Antibody Fv design against a CpXC domain-containing protein from Coriobacteriia

Target sequence: MGLETKKILVCDRCGESVEVDGDAAEFELARSLPDWIRLEGGRALCPRCRERYELILARHRVEIDDYLNGRL

Starting Fv, numbered sequentially along each chain: VH: QVQLTESGPGLVAPSQSLSITCTVSGFSLTDLLVHWVRQPPGKGLEWLVVIIGEINAYYNSALKSRLSISKDNSKSQVFLKMNSLQTDDTAMYYCAREGRRYYWGQGTTLTVSS VL: DIELTQSPATLSVTPGDSVSLSCRASQSQGDFLHWYQQKSHESPRLLIKYASEKESGIPSRFSGSGSGTDFTLSINSVETEDFGMYFCQQDEDLPYTFGGGTKLEIK

The two are predicted to dock like this:
Amino acid sequence: MGLETKKILVCDRCGESVEVDGDAAEFELARSLPDWIRLEGGRALCPRCRERYELILARHRVEIDDYLNGRL
Amino acid sequence: QVQLTESGPGLVAPSQSLSITCTVSGFSLTDLLVHWVRQPPGKGLEWLVVIIGEINAYYNSALKSRLSISKDNSKSQVFLKMNSLQTDDTAMYYCAREGRRYYWGQGTTLTVSS
Amino acid sequence: DIELTQSPATLSVTPGDSVSLSCRASQSQGDFLHWYQQKSHESPRLLIKYASEKESGIPSRFSGSGSGTDFTLSINSVETEDFGMYFCQQDEDLPYTFGGGTKLEIK
Repeated sequence: MGLETKKILVCDRCGESVEVDGDAAEFELARSLPDWIRLEGGRALCPRCRERYELILARHRVEIDDYLNGRL
Repeated sequence: QVQLTESGPGLVAPSQSLSITCTVSGFSLTDLLVHWVRQPPGKGLEWLVVIIGEINAYYNSALKSRLSISKDNSKSQVFLKMNSLQTDDTAMYYCAREGRRYYWGQGTTLTVSS
Repeated sequence: DIELTQSPATLSVTPGDSVSLSCRASQSQGDFLHWYQQKSHESPRLLIKYASEKESGIPSRFSGSGSGTDFTLSINSVETEDFGMYFCQQDEDLPYTFGGGTKLEIK
């Protein structure tokens, strides 16, 4: 009989989860789950929440650029 | 003044590839949102793809296997490539910059015909 | 994908009439709904952003209302330059989607 360890990667925004190898190194996770993202501070986002996060961030960058160039 | 101008081949045979260019002025492509949208003759608008920042892109899922987008910041250009063209890819193709104000190009016509 | 249903497909009116155009979303969009005008042989022109905010330079006869799933574009006292196509567009969810359009034409 074998004893097996699993890790669960959980999206900090929506709670979606995926099982990963309990022994996997972080760069192995990035390679096997390329559509997930890890943020500074250790939070994780699933692919759907990542799309929304990146869009929100990009919209803020555009607003800042418009402000700095006198377009607001 | 913000401007976008599309340029492309005009006429292409079926099964070939499309490459169209959006040349921009008045804003930097670094960390900005540029979209491609098409409109078949007499029909509505269909969103194709957005490029976000340097390398992230999100594609219309129905066309994803045939589309790619890229940019060259130094030339102020965004490129749309579409493979395996069919006659129903005939449309006006627009690039647009998302922001507080949306800026649209005048469009470039693609006709896919033998 | 979010479906936007515009009605009616065609509005035939006389200049001076007031009209309302409807856009209904398959899921709530909050106020991430925008209205465009497109005249023959022209690119789309943004009229209303975020359901109710008029874009700079848009005449006061245009207004937008609604939130969630039901949105309305109103034109008080239609002028001859207003005839053309009107589209709604959502940018809450990728892929961005457009309604099928309402054609505003002279009676």

All structures and binding effects here are computed estimates, and none has been measured.

1. Should heavy-chain L33I be a priority? Not especially, as predicted binding is about the same. Leu33 in CDR-H1 rests against the target's Leu55, Ala58 and Arg59. Isoleucine keeps these contacts and adds Val62, while heavy-chain Phe27 meets target Arg71. Either greasy side chain seems to suit the patch, and the starting design remains the incumbent.

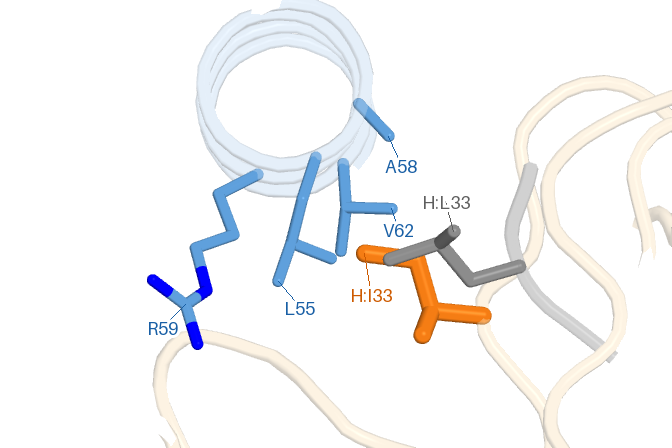
Heavy-chain L33I beside target Leu55, Ala58, Arg59 and Val62, with the old side chain gray, the new one orange and target residues blue. Each close-up shows one of several predicted models, with close polar atoms joined by dashes; some don't hold up in repeat predictions, and the text doesn't count them.

2. What consequence does heavy-chain L32F/R97Y/G99L have for binding? Predicted binding weakens, and the trio is dropped. In the incumbent, Leu32 lies against target Val62, Gly99 grazes it, and Arg97 forms a salt bridge with target Asp66. The variant cannot be placed reliably. Crowding or the loss of that positive charge could be responsible, but the trial does not separate them.

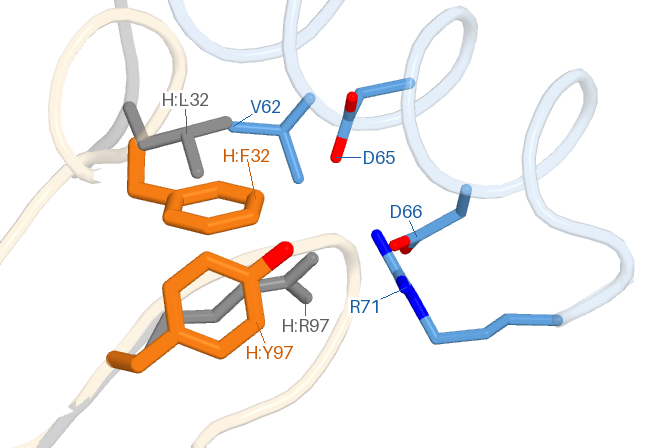
Heavy-chain R97Y and L32F, laid onto the earlier pose, near target Val62, Asp65, Asp66 and Arg71.

3. Is heavy-chain V34I with light-chain E92D/Y96F bad news? No, the prediction is neutral, and the incumbent stays. Neither side chain at heavy-chain 34 steadily touches the target. Light-chain Asp92 keeps the salt bridge to target Arg52 and adds a backbone hydrogen bond. Phe96 still leans on target Leu55 but lacks the hydroxyl that bonded to Arg59, and heavy-chain Ile52 gains contact with target Ala58. Gains and losses may cancel.

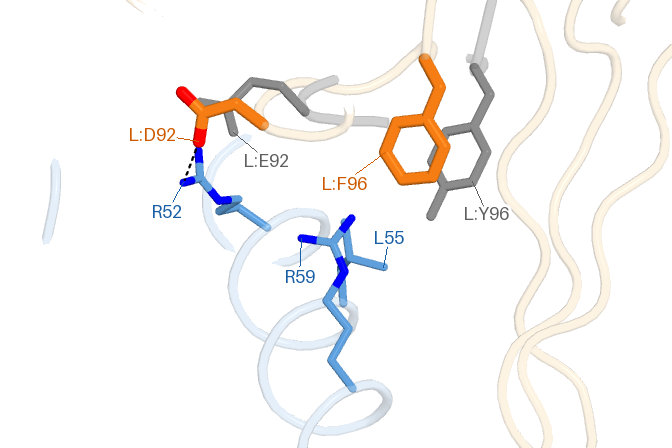
Light-chain Y96F and E92D with target Arg52, Leu55 and Arg59.

4. What does heavy-chain E98G/G99A/R100N do to the interaction? It loosens it greatly in the prediction and is discarded. These CDR-H3 substitutions remove Glu98, which pairs with target Arg59, and Arg100, which lies against target Leu72, while adding a methyl group near Val62. No dependable binding arrangement emerges, and the blame cannot be assigned to any single substitution.

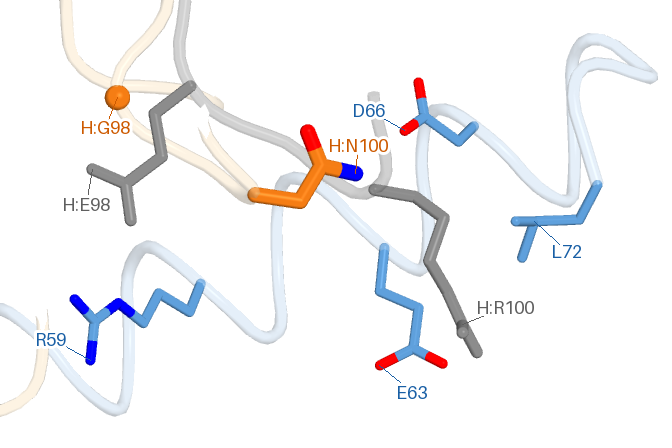
Heavy-chain R100N and E98G, laid onto the earlier pose, near target Arg59, Glu63, Asp66 and Leu72.

5. Does heavy-chain L33T leave binding intact? No, it is predicted to impair binding, so Leu33 stays. The variant's position on the target is uncertain. Threonine branches like the tolerated isoleucine but is smaller and polar, which suggests that the patch around target Leu55 and Ala58 needs a larger hydrophobic partner.

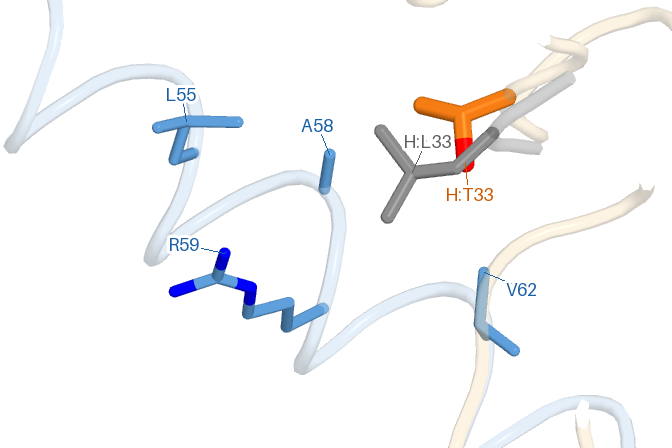
Heavy-chain L33T with target Leu55, Ala58, Arg59 and Val62.

6. Is the heavy-chain N56D variant a stronger binder than the incumbent? No, it is computed to be about equivalent and is not adopted. Asn56 in CDR-H2 hydrogen-bonds to target Glu54, whereas aspartate puts a negative charge beside it. That this costs so little suggests the hydrogen bond contributes little.

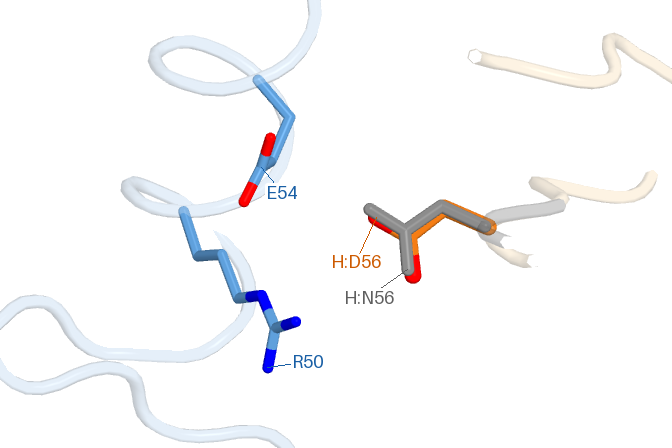
Heavy-chain N56D with target Arg50 and Glu54.

7. Does heavy-chain E98Y deserve priority? No, predicted binding falls, and Glu98 is retained. Tyrosine replaces the acid that pairs with target Arg59 with a bulky, neutral ring, and the complex no longer models convincingly. Together with trial 4, this points to a need for negative charge here.

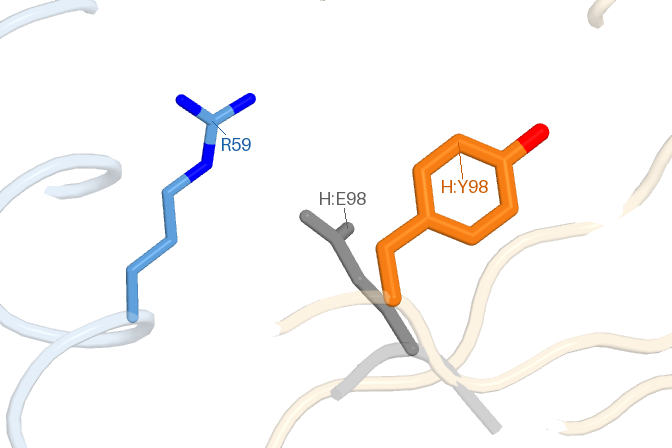
Heavy-chain E98Y with target Arg59.

8. How does heavy-chain D31N affect binding? Predicted binding strengthens, and this variant becomes the incumbent. Asp31 in CDR-H1 rests on target Arg61, while asparagine only brushes Arg61, Val62 and Asp65. These light contacts do not explain the gain, although removing a negative charge near Asp65 may help.

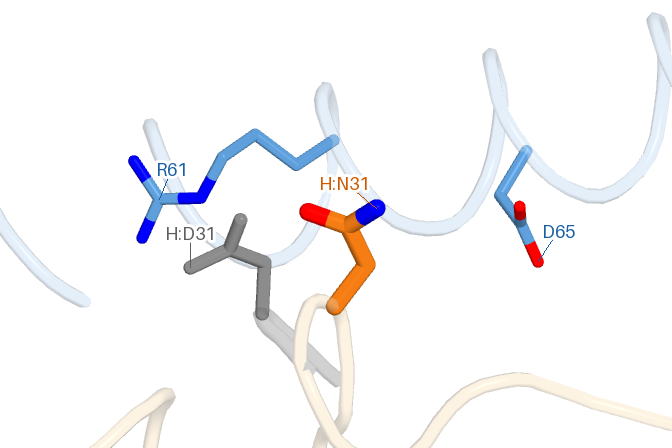
Heavy-chain D31N with target Arg61 and Asp65.

9. Is there any harm in heavy-chain G99V? Yes, modelled binding suffers, so glycine stays. Valine turns a glancing touch on target Val62 into real packing, and heavy-chain Asn31 settles against target Arg61. However, heavy-chain Val2 loses target Arg71 and heavy-chain Arg100 loses Leu72. The added bulk may shift the binder away from the target's tail, and both earlier variants that enlarged Gly99 also fared badly, albeit with other substitutions.

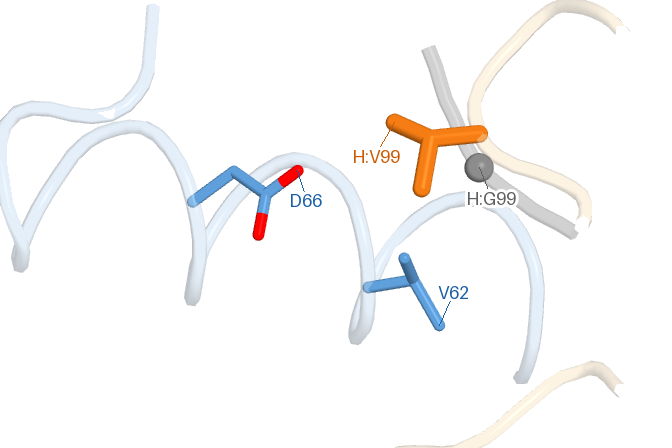
Heavy-chain G99V with target Val62 and Asp66.

10. What does light-chain Y96D do to the interaction? It is predicted to loosen it and is rejected. Tyr96 in CDR-L3 covers target Leu55 and hydrogen-bonds to Arg59, but with aspartate the binding geometry becomes uncertain. Since phenylalanine was tolerated within trial 3, the ring probably matters more than the hydroxyl, and a small acid is a poor partner for leucine.

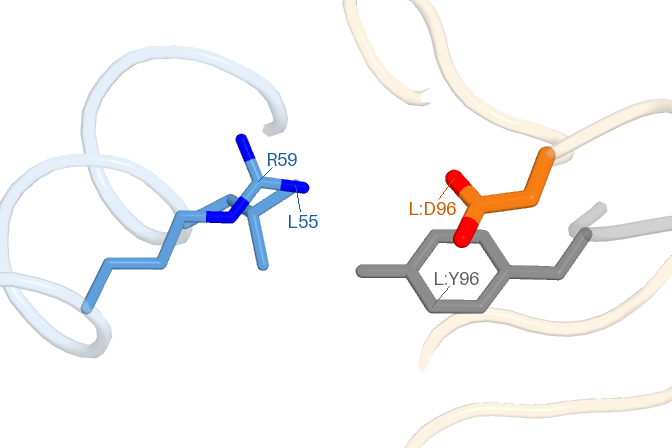
Light-chain Y96D with target Leu55 and Arg59.

11. Does binding survive heavy-chain R97G unharmed? No, predicted binding declines, and Arg97 remains. This CDR-H3 arginine lies against target Val62 and pairs with Asp66, despite sitting near the like-charged Arg71. Glycine offers neither contact, and no trustworthy placement is found. The packing and salt bridge apparently outweigh any repulsion, though extra loop flexibility could also hurt.

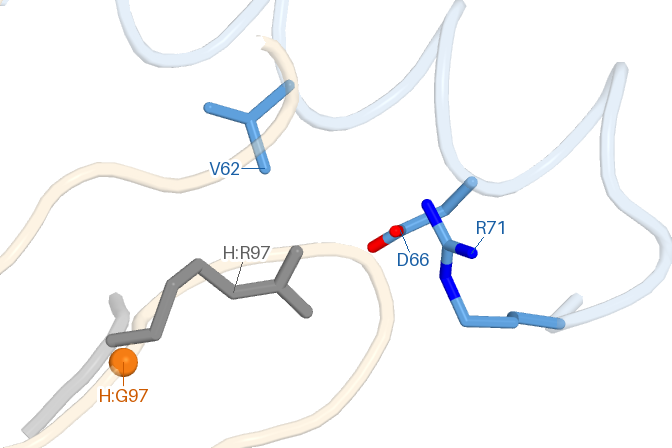
Heavy-chain R97G, laid onto the earlier pose, near target Val62, Asp66 and Arg71.

12. Does the heavy-chain N56I variant bind more strongly than the incumbent? Yes, it is predicted to, and it takes over. Isoleucine trades the hydrogen bond to target Glu54 for packing against that residue. Heavy-chain Ile52 joins in, while heavy-chain Tyr58 loses its own hydrogen bond to Glu54. Consistent with trial 6, nonpolar contact, presumably along the glutamate's carbon stem, seems more valuable here than polar pairing.

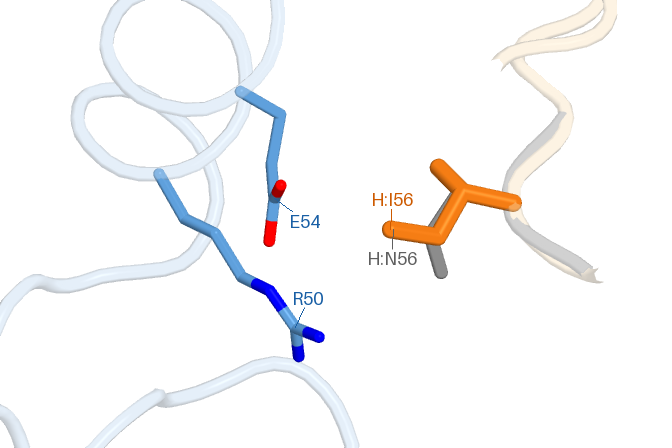
Heavy-chain N56I with target Arg50 and Glu54.

13. Is light-chain L94G worth prioritizing? No, predicted binding falls sharply, and it is set aside. Leu94 in CDR-L3 sits against target Glu51 and Leu55, and glycine holds neither. New heavy-chain contacts appear, with Asn31 on target Arg61, Tyr58 bonded to the backbone of Glu51, and Arg100 on Glu63. They apparently cannot make up for the missing side chain.

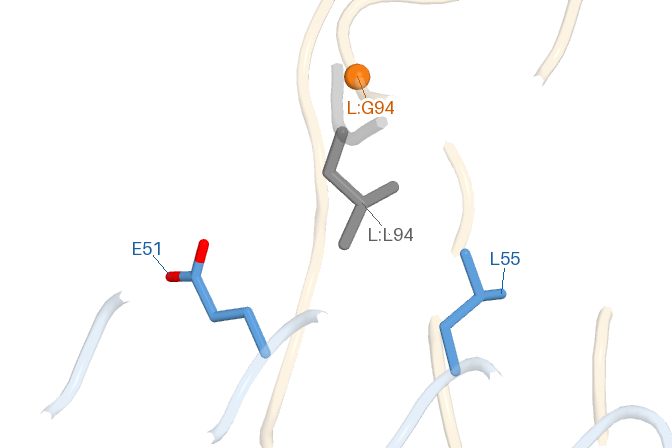
Light-chain L94G with target Glu51 and Leu55.

14. What follows from light-chain D93Q? Very little in predicted binding, so the incumbent stands. Asp93 forms a salt bridge with target Arg52, whereas glutamine merely skims Arg48. Heavy-chain Glu98 also loses its packing against target Arg59. The salt bridge at this CDR-L3 position looks dispensable.

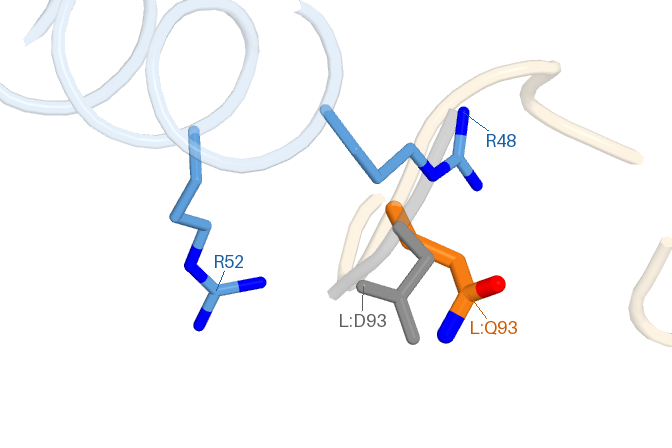
Light-chain D93Q with target Arg48 and Arg52.

15. Is light-chain L94F bad news for binding? Yes, the predicted interaction weakens, and phenylalanine is not kept. The ring retains target Leu55 but loses Glu51, while heavy-chain Ile52 and Glu98 lose their packing on target Glu54 and Arg59, respectively. Glycine and phenylalanine both give up Glu51, hinting that this position needs a side chain sized to fit against it.

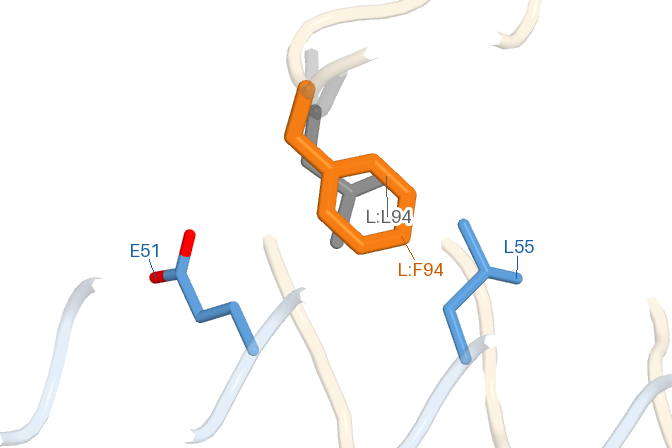
Light-chain L94F with target Glu51 and Leu55.

16. What does heavy-chain E98D with light-chain F32K/D93R do to the interaction? It tightens it in the prediction, and all three carry forward. The shorter Asp98 keeps the salt bridge to target Arg59, though not the packing. Light-chain Lys32 has no steady contact where phenylalanine grazed Arg59, and Arg93 only brushes target Arg52 where aspartate paired with it. Meanwhile, heavy-chain Arg100 and Arg101 gain contact with target Glu63 and Leu72, respectively. A better-seated CDR-H3 may explain the gain, but no substitution can be credited alone.

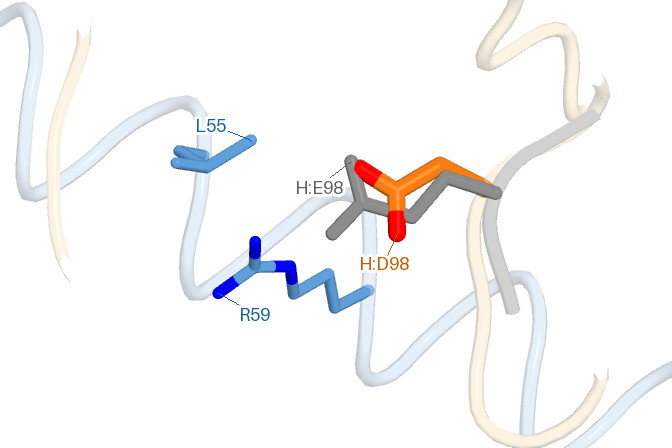
Heavy-chain E98D with target Leu55 and Arg59.

17. Does light-chain L94N leave binding intact? Yes, predicted binding even improves, making this the incumbent. Asparagine gives up leucine's contact with target Leu55 but stays against Glu51 and hydrogen-bonds to it, as light-chain Tyr96 now does too. A leucine-sized side chain that can also donate a hydrogen bond seems to suit this spot, in keeping with the glycine and phenylalanine results.

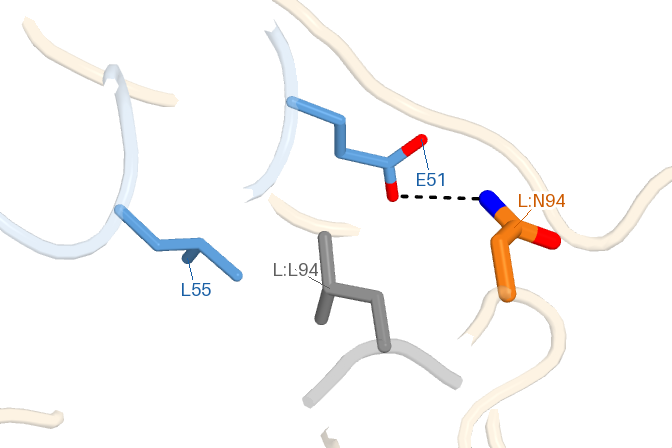
Light-chain L94N with target Glu51 and Leu55.

The best design overall combines heavy-chain D31N/N56I/E98D with light-chain F32K/D93R/L94N. It is predicted to bind far better than the starting design, though confidence in its modelled interface is only moderate.

Final design: VH: QVQLTESGPGLVAPSQSLSITCTVSGFSLTNLLVHWVRQPPGKGLEWLVVIIGEIIAYYNSALKSRLSISKDNSKSQVFLKMNSLQTDDTAMYYCARDGRRYYWGQGTTLTVSS VL: DIELTQSPATLSVTPGDSVSLSCRASQSQGDKLHWYQQKSHESPRLLIKYASEKESGIPSRFSGSGSGTDFTLSINSVETEDFGMYFCQQDERNPYTFGGGTKLEIK

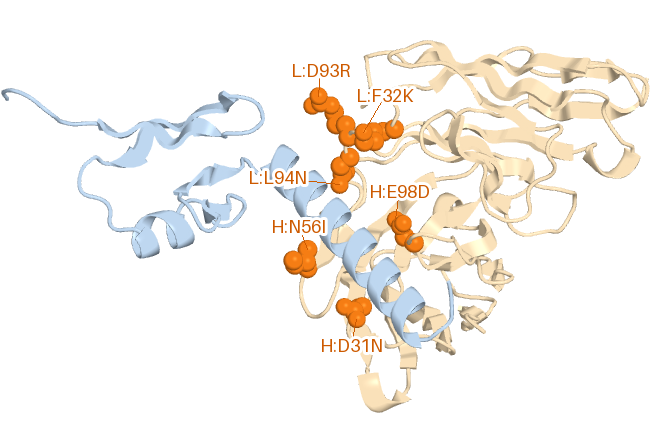
The whole final complex, with the target pale blue, the binder pale orange and side chains that differ from the start shown as orange spheres.

What does this target want from a binder? The predictions favor matched charges around a hydrophobic center on its helical face. Target Arg59 calls for an acid at heavy-chain 98, supported by light-chain Asp91, which also pairs with target Arg52. Target Asp66 calls for heavy-chain Arg97, while heavy-chain Arg100 reaches target Glu63 and, with Arg101, Leu72. The patch formed by target Leu55, Ala58 and Val62 is best served by leucine or isoleucine at heavy-chain 33 and an aromatic ring at light-chain 96.

The two glutamates on this face appear to want different partners: isoleucine at heavy-chain 56 packs against target Glu54, while asparagine at light-chain 94 hydrogen-bonds to target Glu51. Asparagine is also favored over aspartate at heavy-chain 31, and light-chain 93 need not be acidic. The predictions argue against enlarging heavy-chain Gly99, stripping the charge from heavy-chain 97 or 98, putting small polar residues at heavy-chain 33 or light-chain 96, and using either glycine or a bulky ring at light-chain 94.